# Nanobody mutations against a GCN5-related N-acetyltransferase

The target is a GCN5-related N-acetyltransferase from Pseudomonadota.

Target sequence: MSIQTLIEDYLTMTRDIMPKMALEFSNNWPVKYDHCFQRIVLDSVCQGVWYKSINRPAYKHLNHAQAITAVKLCNEIIAGKVDLSQLNQQSLTWRGKR

Starting nanobody, numbered sequentially along the chain: EVQLQASGGGFVQPGGSLRLSCAASGSLSSLKVVGWFRQAPGKEREFVSAINLNRGDRSYYADSVKGRFTISRDNSKNTVYLQMNSLRAEDTATYYCAPMDSGTSRGSYLYWGQGTQVTVSS

This is the structural model for those sequences.
Amino acid sequence: MSIQTLIEDYLTMTRDIMPKMALEFSNNWPVKYDHCFQRIVLDSVCQGVWYKSINRPAYKHLNHAQAITAVKLCNEIIAGKVDLSQLNQQSLTWRGKR
Amino acid sequence: EVQLQASGGGFVQPGGSLRLSCAASGSLSSLKVVGWFRQAPGKEREFVSAINLNRGDRSYYADSVKGRFTISRDNSKNTVYLQMNSLRAEDTATYYCAPMDSGTSRGSYLYWGQGTQVTVSS
Repeated sequence: MSIQTLIEDYLTMTRDIMPKMALEFSNNWPVKYDHCFQRIVLDSVCQGVWYKSINRPAYKHLNHAQAITAVKLCNEIIAGKVDLSQLNQQSLTWRGKR
Repeated sequence: EVQLQASGGGFVQPGGSLRLSCAASGSLSSLKVVGWFRQAPGKEREFVSAINLNRGDRSYYADSVKGRFTISRDNSKNTVYLQMNSLRAEDTATYYCAPMDSGTSRGSYLYWGQGTQVTVSS
């Protein structure tokens, strides 16, 4: 799959699908805005604060392996296979915000 | 403002199939992402599937329906479809469709009072 397709999937999932799910479901999700979902996904991909590894803006600077991992994680979040609250807490811990 | 109307529900035996329709009041080409949701009595609304109309009809599914449900569109009929196969009792719910490209501050209550009932029972 081309990196362009992977980036478009990542953007669709973090900008459109996840925020709509957060708005309509309002269940156990700790965040609701696109940039929050992007933070969670990219920090998880980088296993740390993403902008220490990836130049801004992130979507222009993901390598192919990072894009594959980001899309896989986005799909797992949408499918309900992963605990978004746990991912968010890990992201905040890396950033010293707990 | 494009409005979406779900239809095509009914009664079906376990293992059966139904196709739901999500008809647009305006052109589907004005929408980016369309999604299906469902809500069983006394339960929270849950995501079922979505389609990105601007990206070669890229499709997304909740884990509980992956492999059994297929989302698609037909521009000539201005409609998004949800083909539901291998239906189970736990698929019993009211199904709604809505635009999902709502990253703007504009709220939409397109689900209110509208939906199509799917009942899966022996």

All structures and binding outcomes here come from computation, not experiment.

## CDR1 and CDR3 around target D16

Step 1 introduces V33A/P99Y into the starting nanobody and is predicted to bind far worse. Beforehand, binder V33 rests against target D16, while binder P99 only grazes target K20. The variant cannot be placed reliably on the target, so its contacts offer no explanation, and neither mutation can be blamed alone.

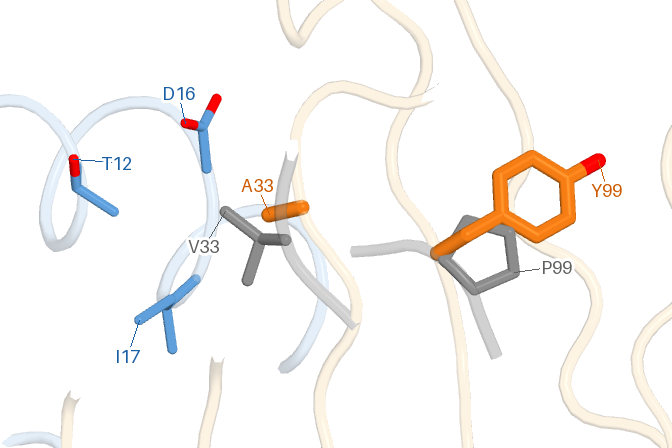
V33A/P99Y near target T12, D16 and I17, with old side chains in gray, new ones in orange and target residues in blue. In every panel, a dashed line is a polar contact in that particular model; the text goes by what most predictions agree on, which may be fewer bonds.

Step 2, S102R/S108D, is predicted to strengthen binding. Binder S102 has no lasting contact, whereas R102 lies against target R15 and makes a backbone hydrogen bond with target D16. At binder position 108, a faint touch on target K20 and E24 disappears, and binder K32 gains packing on target T12. The arginine's longer reach may help, though the two mutations share the credit. Both carry forward in the best design so far.

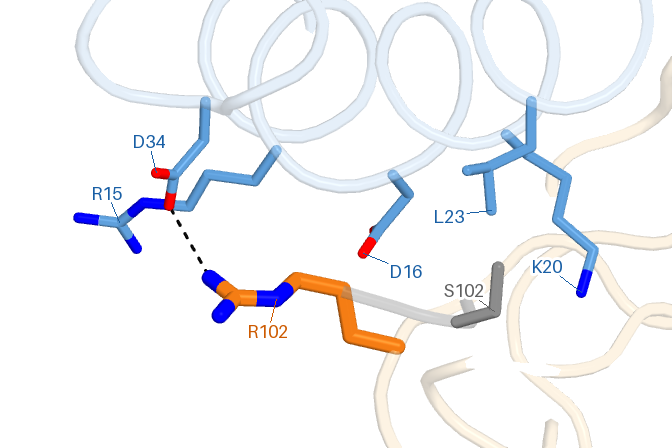
S102R with target R15, D16, K20, L23 and D34.

Step 3 makes V33A alone, which is predicted to weaken binding. In the best design so far, binder V33 packs against target I17, a hydrophobic contact that alanine does not keep. Binder K32 and N52 also lose their hold on target T12, suggesting that valine helps seat the neighboring loops.

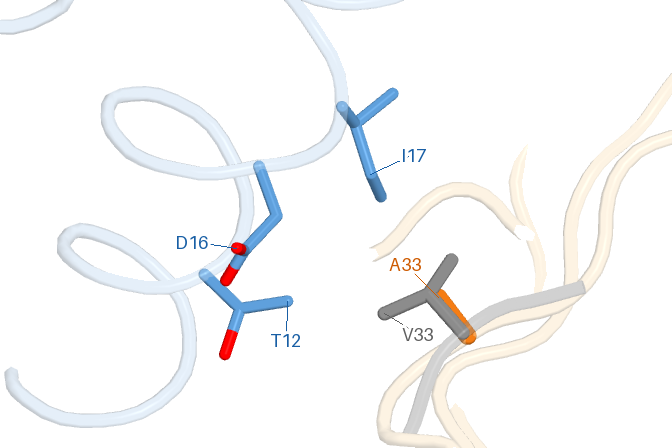
V33A with target T12, D16 and I17.

With R58K/R102Y in step 4, predicted binding is about unchanged. Binder K58 keeps the arginine's salt bridge to target D9, gives up its packing there and adds a hydrogen bond to target N75. Binder Y102 only brushes target R15 and D16. Either both mutations are tolerated or their effects cancel, and neither is kept.

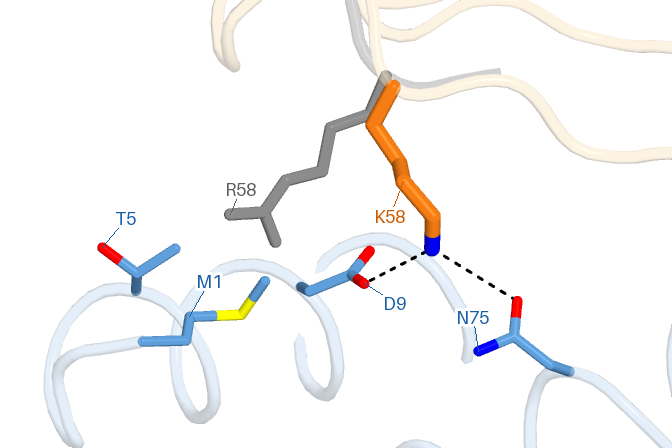
R58K with target M1, T5, D9 and N75.

P99H, in step 5, is predicted to diminish binding sharply. Like proline, histidine hardly reaches target K20, but other contacts shift: binder V33 moves from target I17 to D16, and binder F47 leaves target F25. Proline restricts the backbone, so its role may be to shape the base of CDR3.

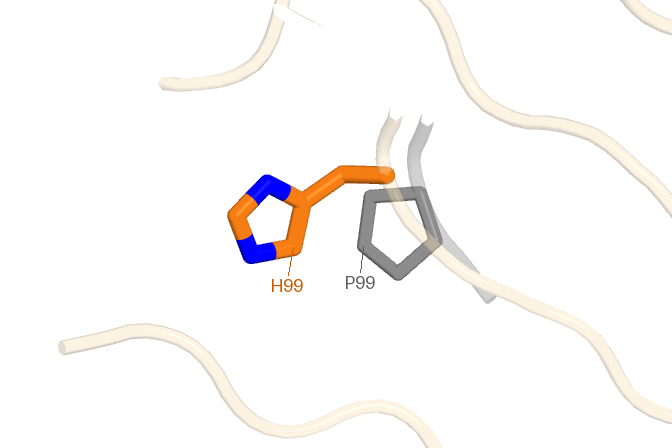
Close-up of P99H, with no target residue near enough to draw.

Step 6 combines K32Y/D101L and is predicted to bind much worse. Binder K32 packs on target T12 and forms a salt bridge with target D16, and the uncharged tyrosine does neither. Binder L101 loses the aspartate's marginal contact with D16. The missing salt bridge is a likely cause, although this pair does not isolate it.

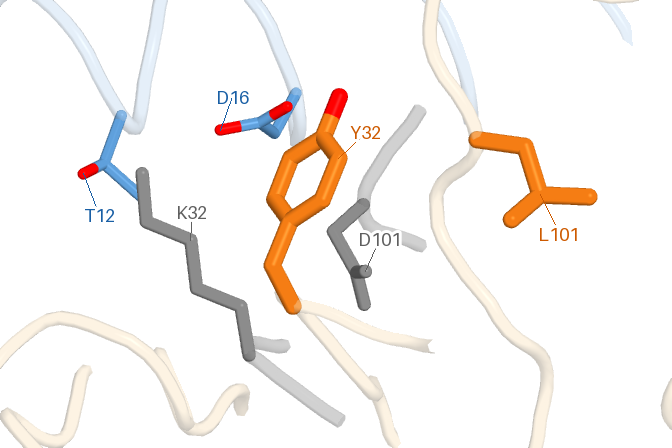
K32Y/D101L with target T12 and D16.

In step 7, P99F is predicted to weaken binding greatly. Phenylalanine also stays at the fringe of target K20, and the histidine's pattern recurs, with binder V33 leaving target I17 and binder F47 leaving target F25. A polar and a nonpolar ring fare alike, which points to bulk or the loss of proline's rigidity.

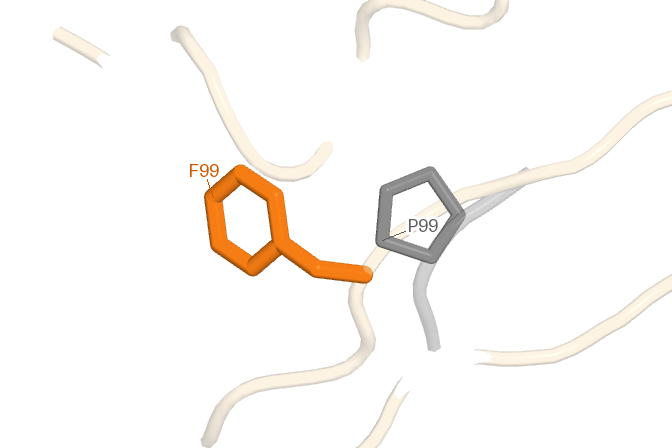
Close-up of P99F, with no target residue within drawing range.

## CDR2 and target D9 and T12

Step 8, N52Y/R58Q, is predicted to bind far worse. Binder N52 originally hydrogen-bonds to target T12, and binder R58 pairs with the negative charge of target D9. Tyrosine may crowd the first site and glutamine cannot form a salt bridge at the second. No dependable binding arrangement emerges, however, so both explanations remain conjecture.

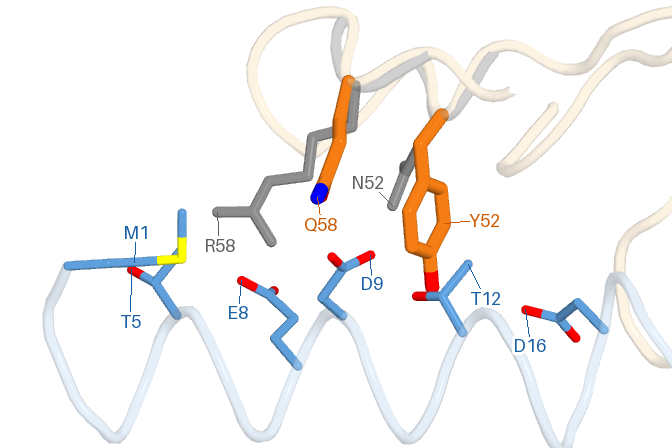
N52Y/R58Q laid onto the earlier design's pose, with target M1, T5, E8, D9, T12 and D16.

## CDR1 and CDR3 along target T12 to E24

L110A in step 9 leaves predicted binding much as it was. Binder L110 leans on target E24, and alanine drops that contact, while binder R55 picks up packing on target T5 and D9. Leucine against a charged side chain may contribute little, or the gains may offset the loss. The mutation is not kept.

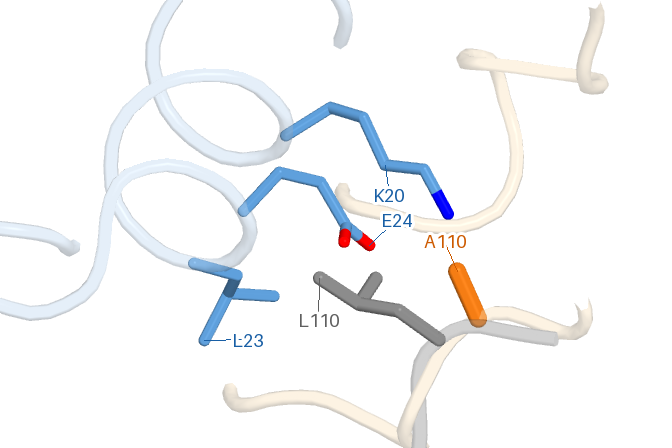
L110A with target K20, L23 and E24.

For V33T/R102E in step 10, binding is predicted to be much weaker. Binder T33 exchanges the valine's packing on target I17 for packing and a hydrogen bond at target D16. Binder E102 loses the arginine's contacts with target R15 and D16, perhaps because the aspartate repels it. Whichever mutation dominates, the new hydrogen bond does not compensate.

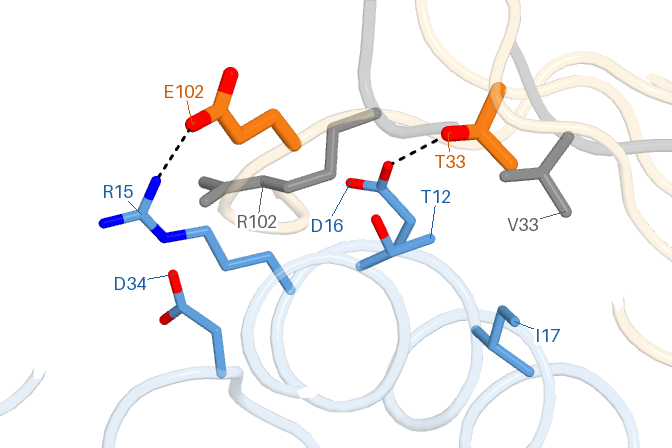
V33T/R102E with target T12, R15, D16, I17 and D34.

Step 11 brings in V33W/L110F, and the variant is predicted to bind far worse. The original binder side chains touch target I17 and E24, respectively, but the variant has no trustworthy placement to compare. Tryptophan may be too large for the valine's space, though the phenylalanine could also contribute.

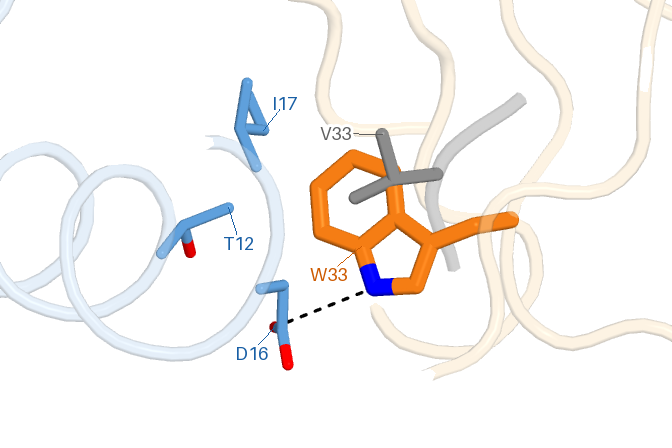
V33W with target T12, D16 and I17.

K32H, step 12, is predicted to diminish binding greatly. Histidine is shorter than lysine and mostly neutral, and it keeps neither the salt bridge to target D16 nor the packing on target T12. This single mutation shows that binder position 32 matters in its own right.

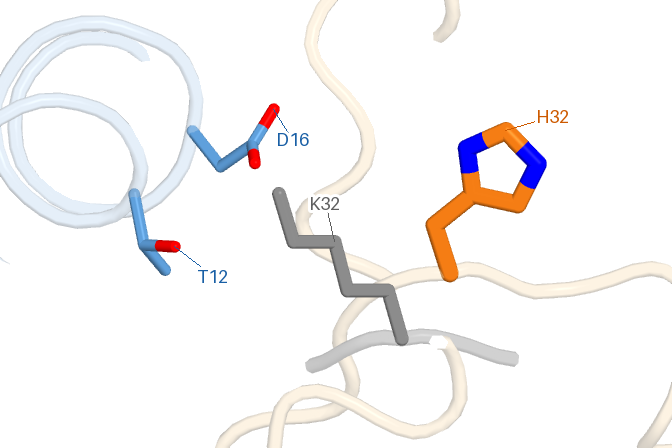
K32H with target T12 and D16.

Step 13, M100F, is predicted to weaken binding substantially. Phenylalanine packs on target I17 and K20 just as methionine does. Around it, however, binder V33 loses I17, and binder R45 trades its salt bridge with target E24 for a hydrogen bond to that residue's backbone. The rigid ring may displace neighbors that flexible methionine accommodates.

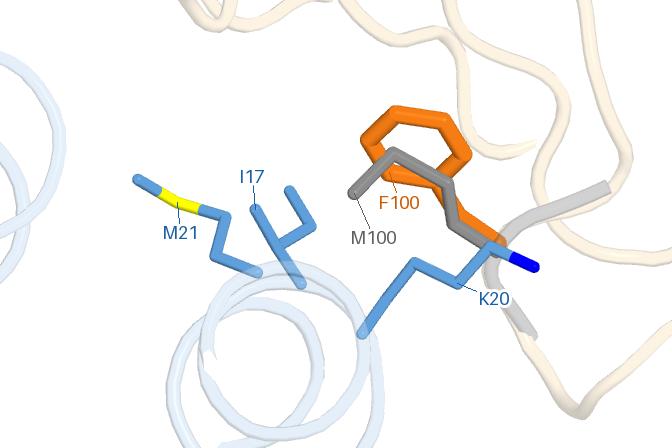
M100F with target I17, K20 and M21.

With K32A in step 14, the nanobody is predicted to bind much worse. The contacts with target T12 and D16 vanish, and binder Y60 loses its packing on target I78. Since small alanine suffers as the larger rings do, the likely requirement at position 32 is lysine's reach and positive charge.

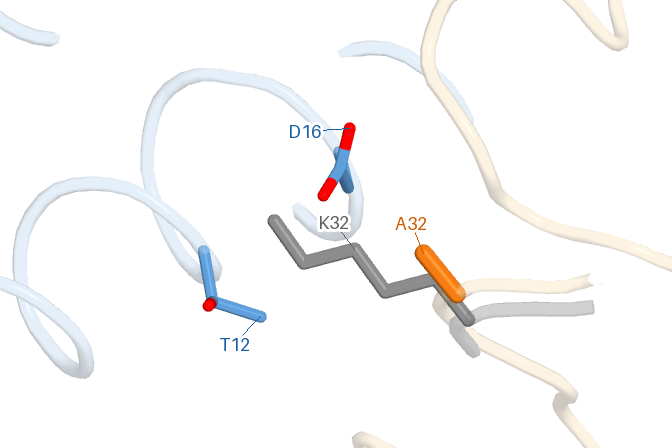
K32A with target T12 and D16.

P99D in step 15 is predicted to bind worse, though by less than the ring substitutions there. Aspartate still only skims target K20 and forms no salt bridge with it. Binder D101 now sits close to the like-charged target D16, and binder K32 loses its packing on target T12. This again fits a role for proline in holding CDR3 in shape.

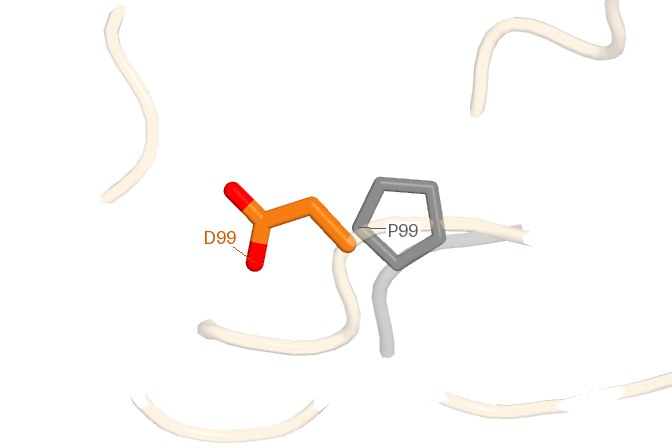
Close-up of P99D, with no target residue close enough to appear.

## CDR2 and target T5 to D9

Step 16, R55L, is predicted to boost binding. Binder R55 makes only glancing contact with target E8, whereas leucine packs against target T5, E8 and D9. Although this patch is acidic, the arginine has no steady salt bridge to lose, and leucine probably fits better against the nonpolar portions of these side chains. R55L joins the best design so far.

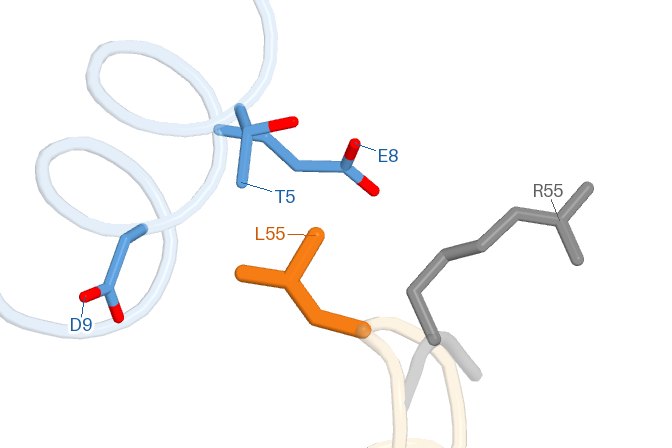
R55L with target T5, E8 and D9.

## CDR3 and target I17 and K20

M100I, in step 17, makes no appreciable difference to predicted binding. Isoleucine preserves the methionine's packing on target I17 and K20 and adds contact with target D16. The site appears to accept an aliphatic side chain of similar size more readily than an aromatic ring. Methionine stays.

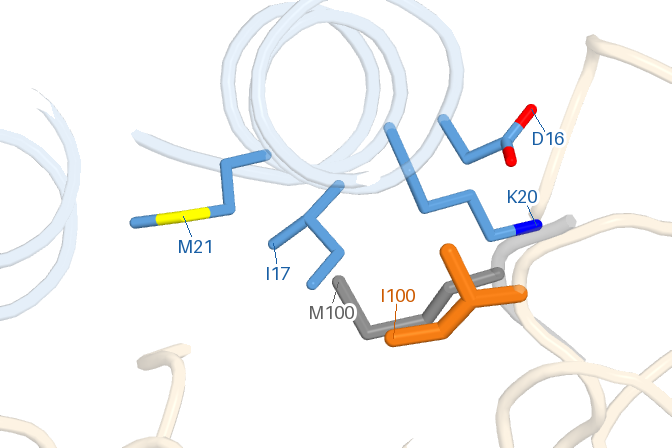
M100I with target D16, I17, K20 and M21.

## What the target wants from a binder

The best design overall carries R55L/S102R/S108D. It is predicted to bind far better than the starting nanobody, and its interface is modelled with confidence.

Final sequence: EVQLQASGGGFVQPGGSLRLSCAASGSLSSLKVVGWFRQAPGKEREFVSAINLNLGDRSYYADSVKGRFTISRDNSKNTVYLQMNSLRAEDTATYYCAPMDRGTSRGDYLYWGQGTQVTVSS

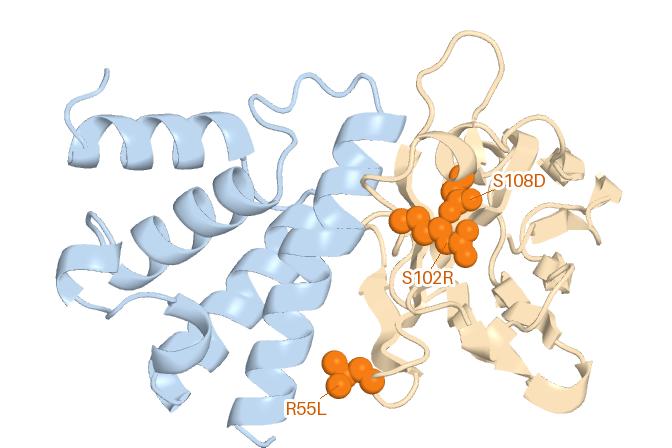
The final complex, with the target in pale blue, the binder in pale orange and side chains that differ from the start as orange spheres.

The predictions favor positive charges placed to meet the target's acidic residues. Binder K32 pairs with target D16 and has the strongest support. Binder R58 pairs with target D9, where lysine also keeps the salt bridge, and binder R45 pairs with target E24. An acidic neighborhood does not always call for a positive charge, as leucine is preferred to arginine at binder position 55.

Hydrophobic packing is favored around target I17, with valine at binder position 33 and methionine or isoleucine at 100. The binder's framework extends this surface, with F47 on target M21, F25 and I78, and Y60 on target M13, I17 and I78. Binder N52 hydrogen-bonds to target T12, and binder D63 makes a backbone hydrogen bond with target A79. None of these last four binder positions is tested alone, and neither are R102 and D108, which are favored as a pair but are not among the final model's main contacts.

The predictions argue against removing the charge at binder position 32, shrinking V33, putting an aromatic ring at 100, or replacing P99, which seems to matter despite scarcely touching the target.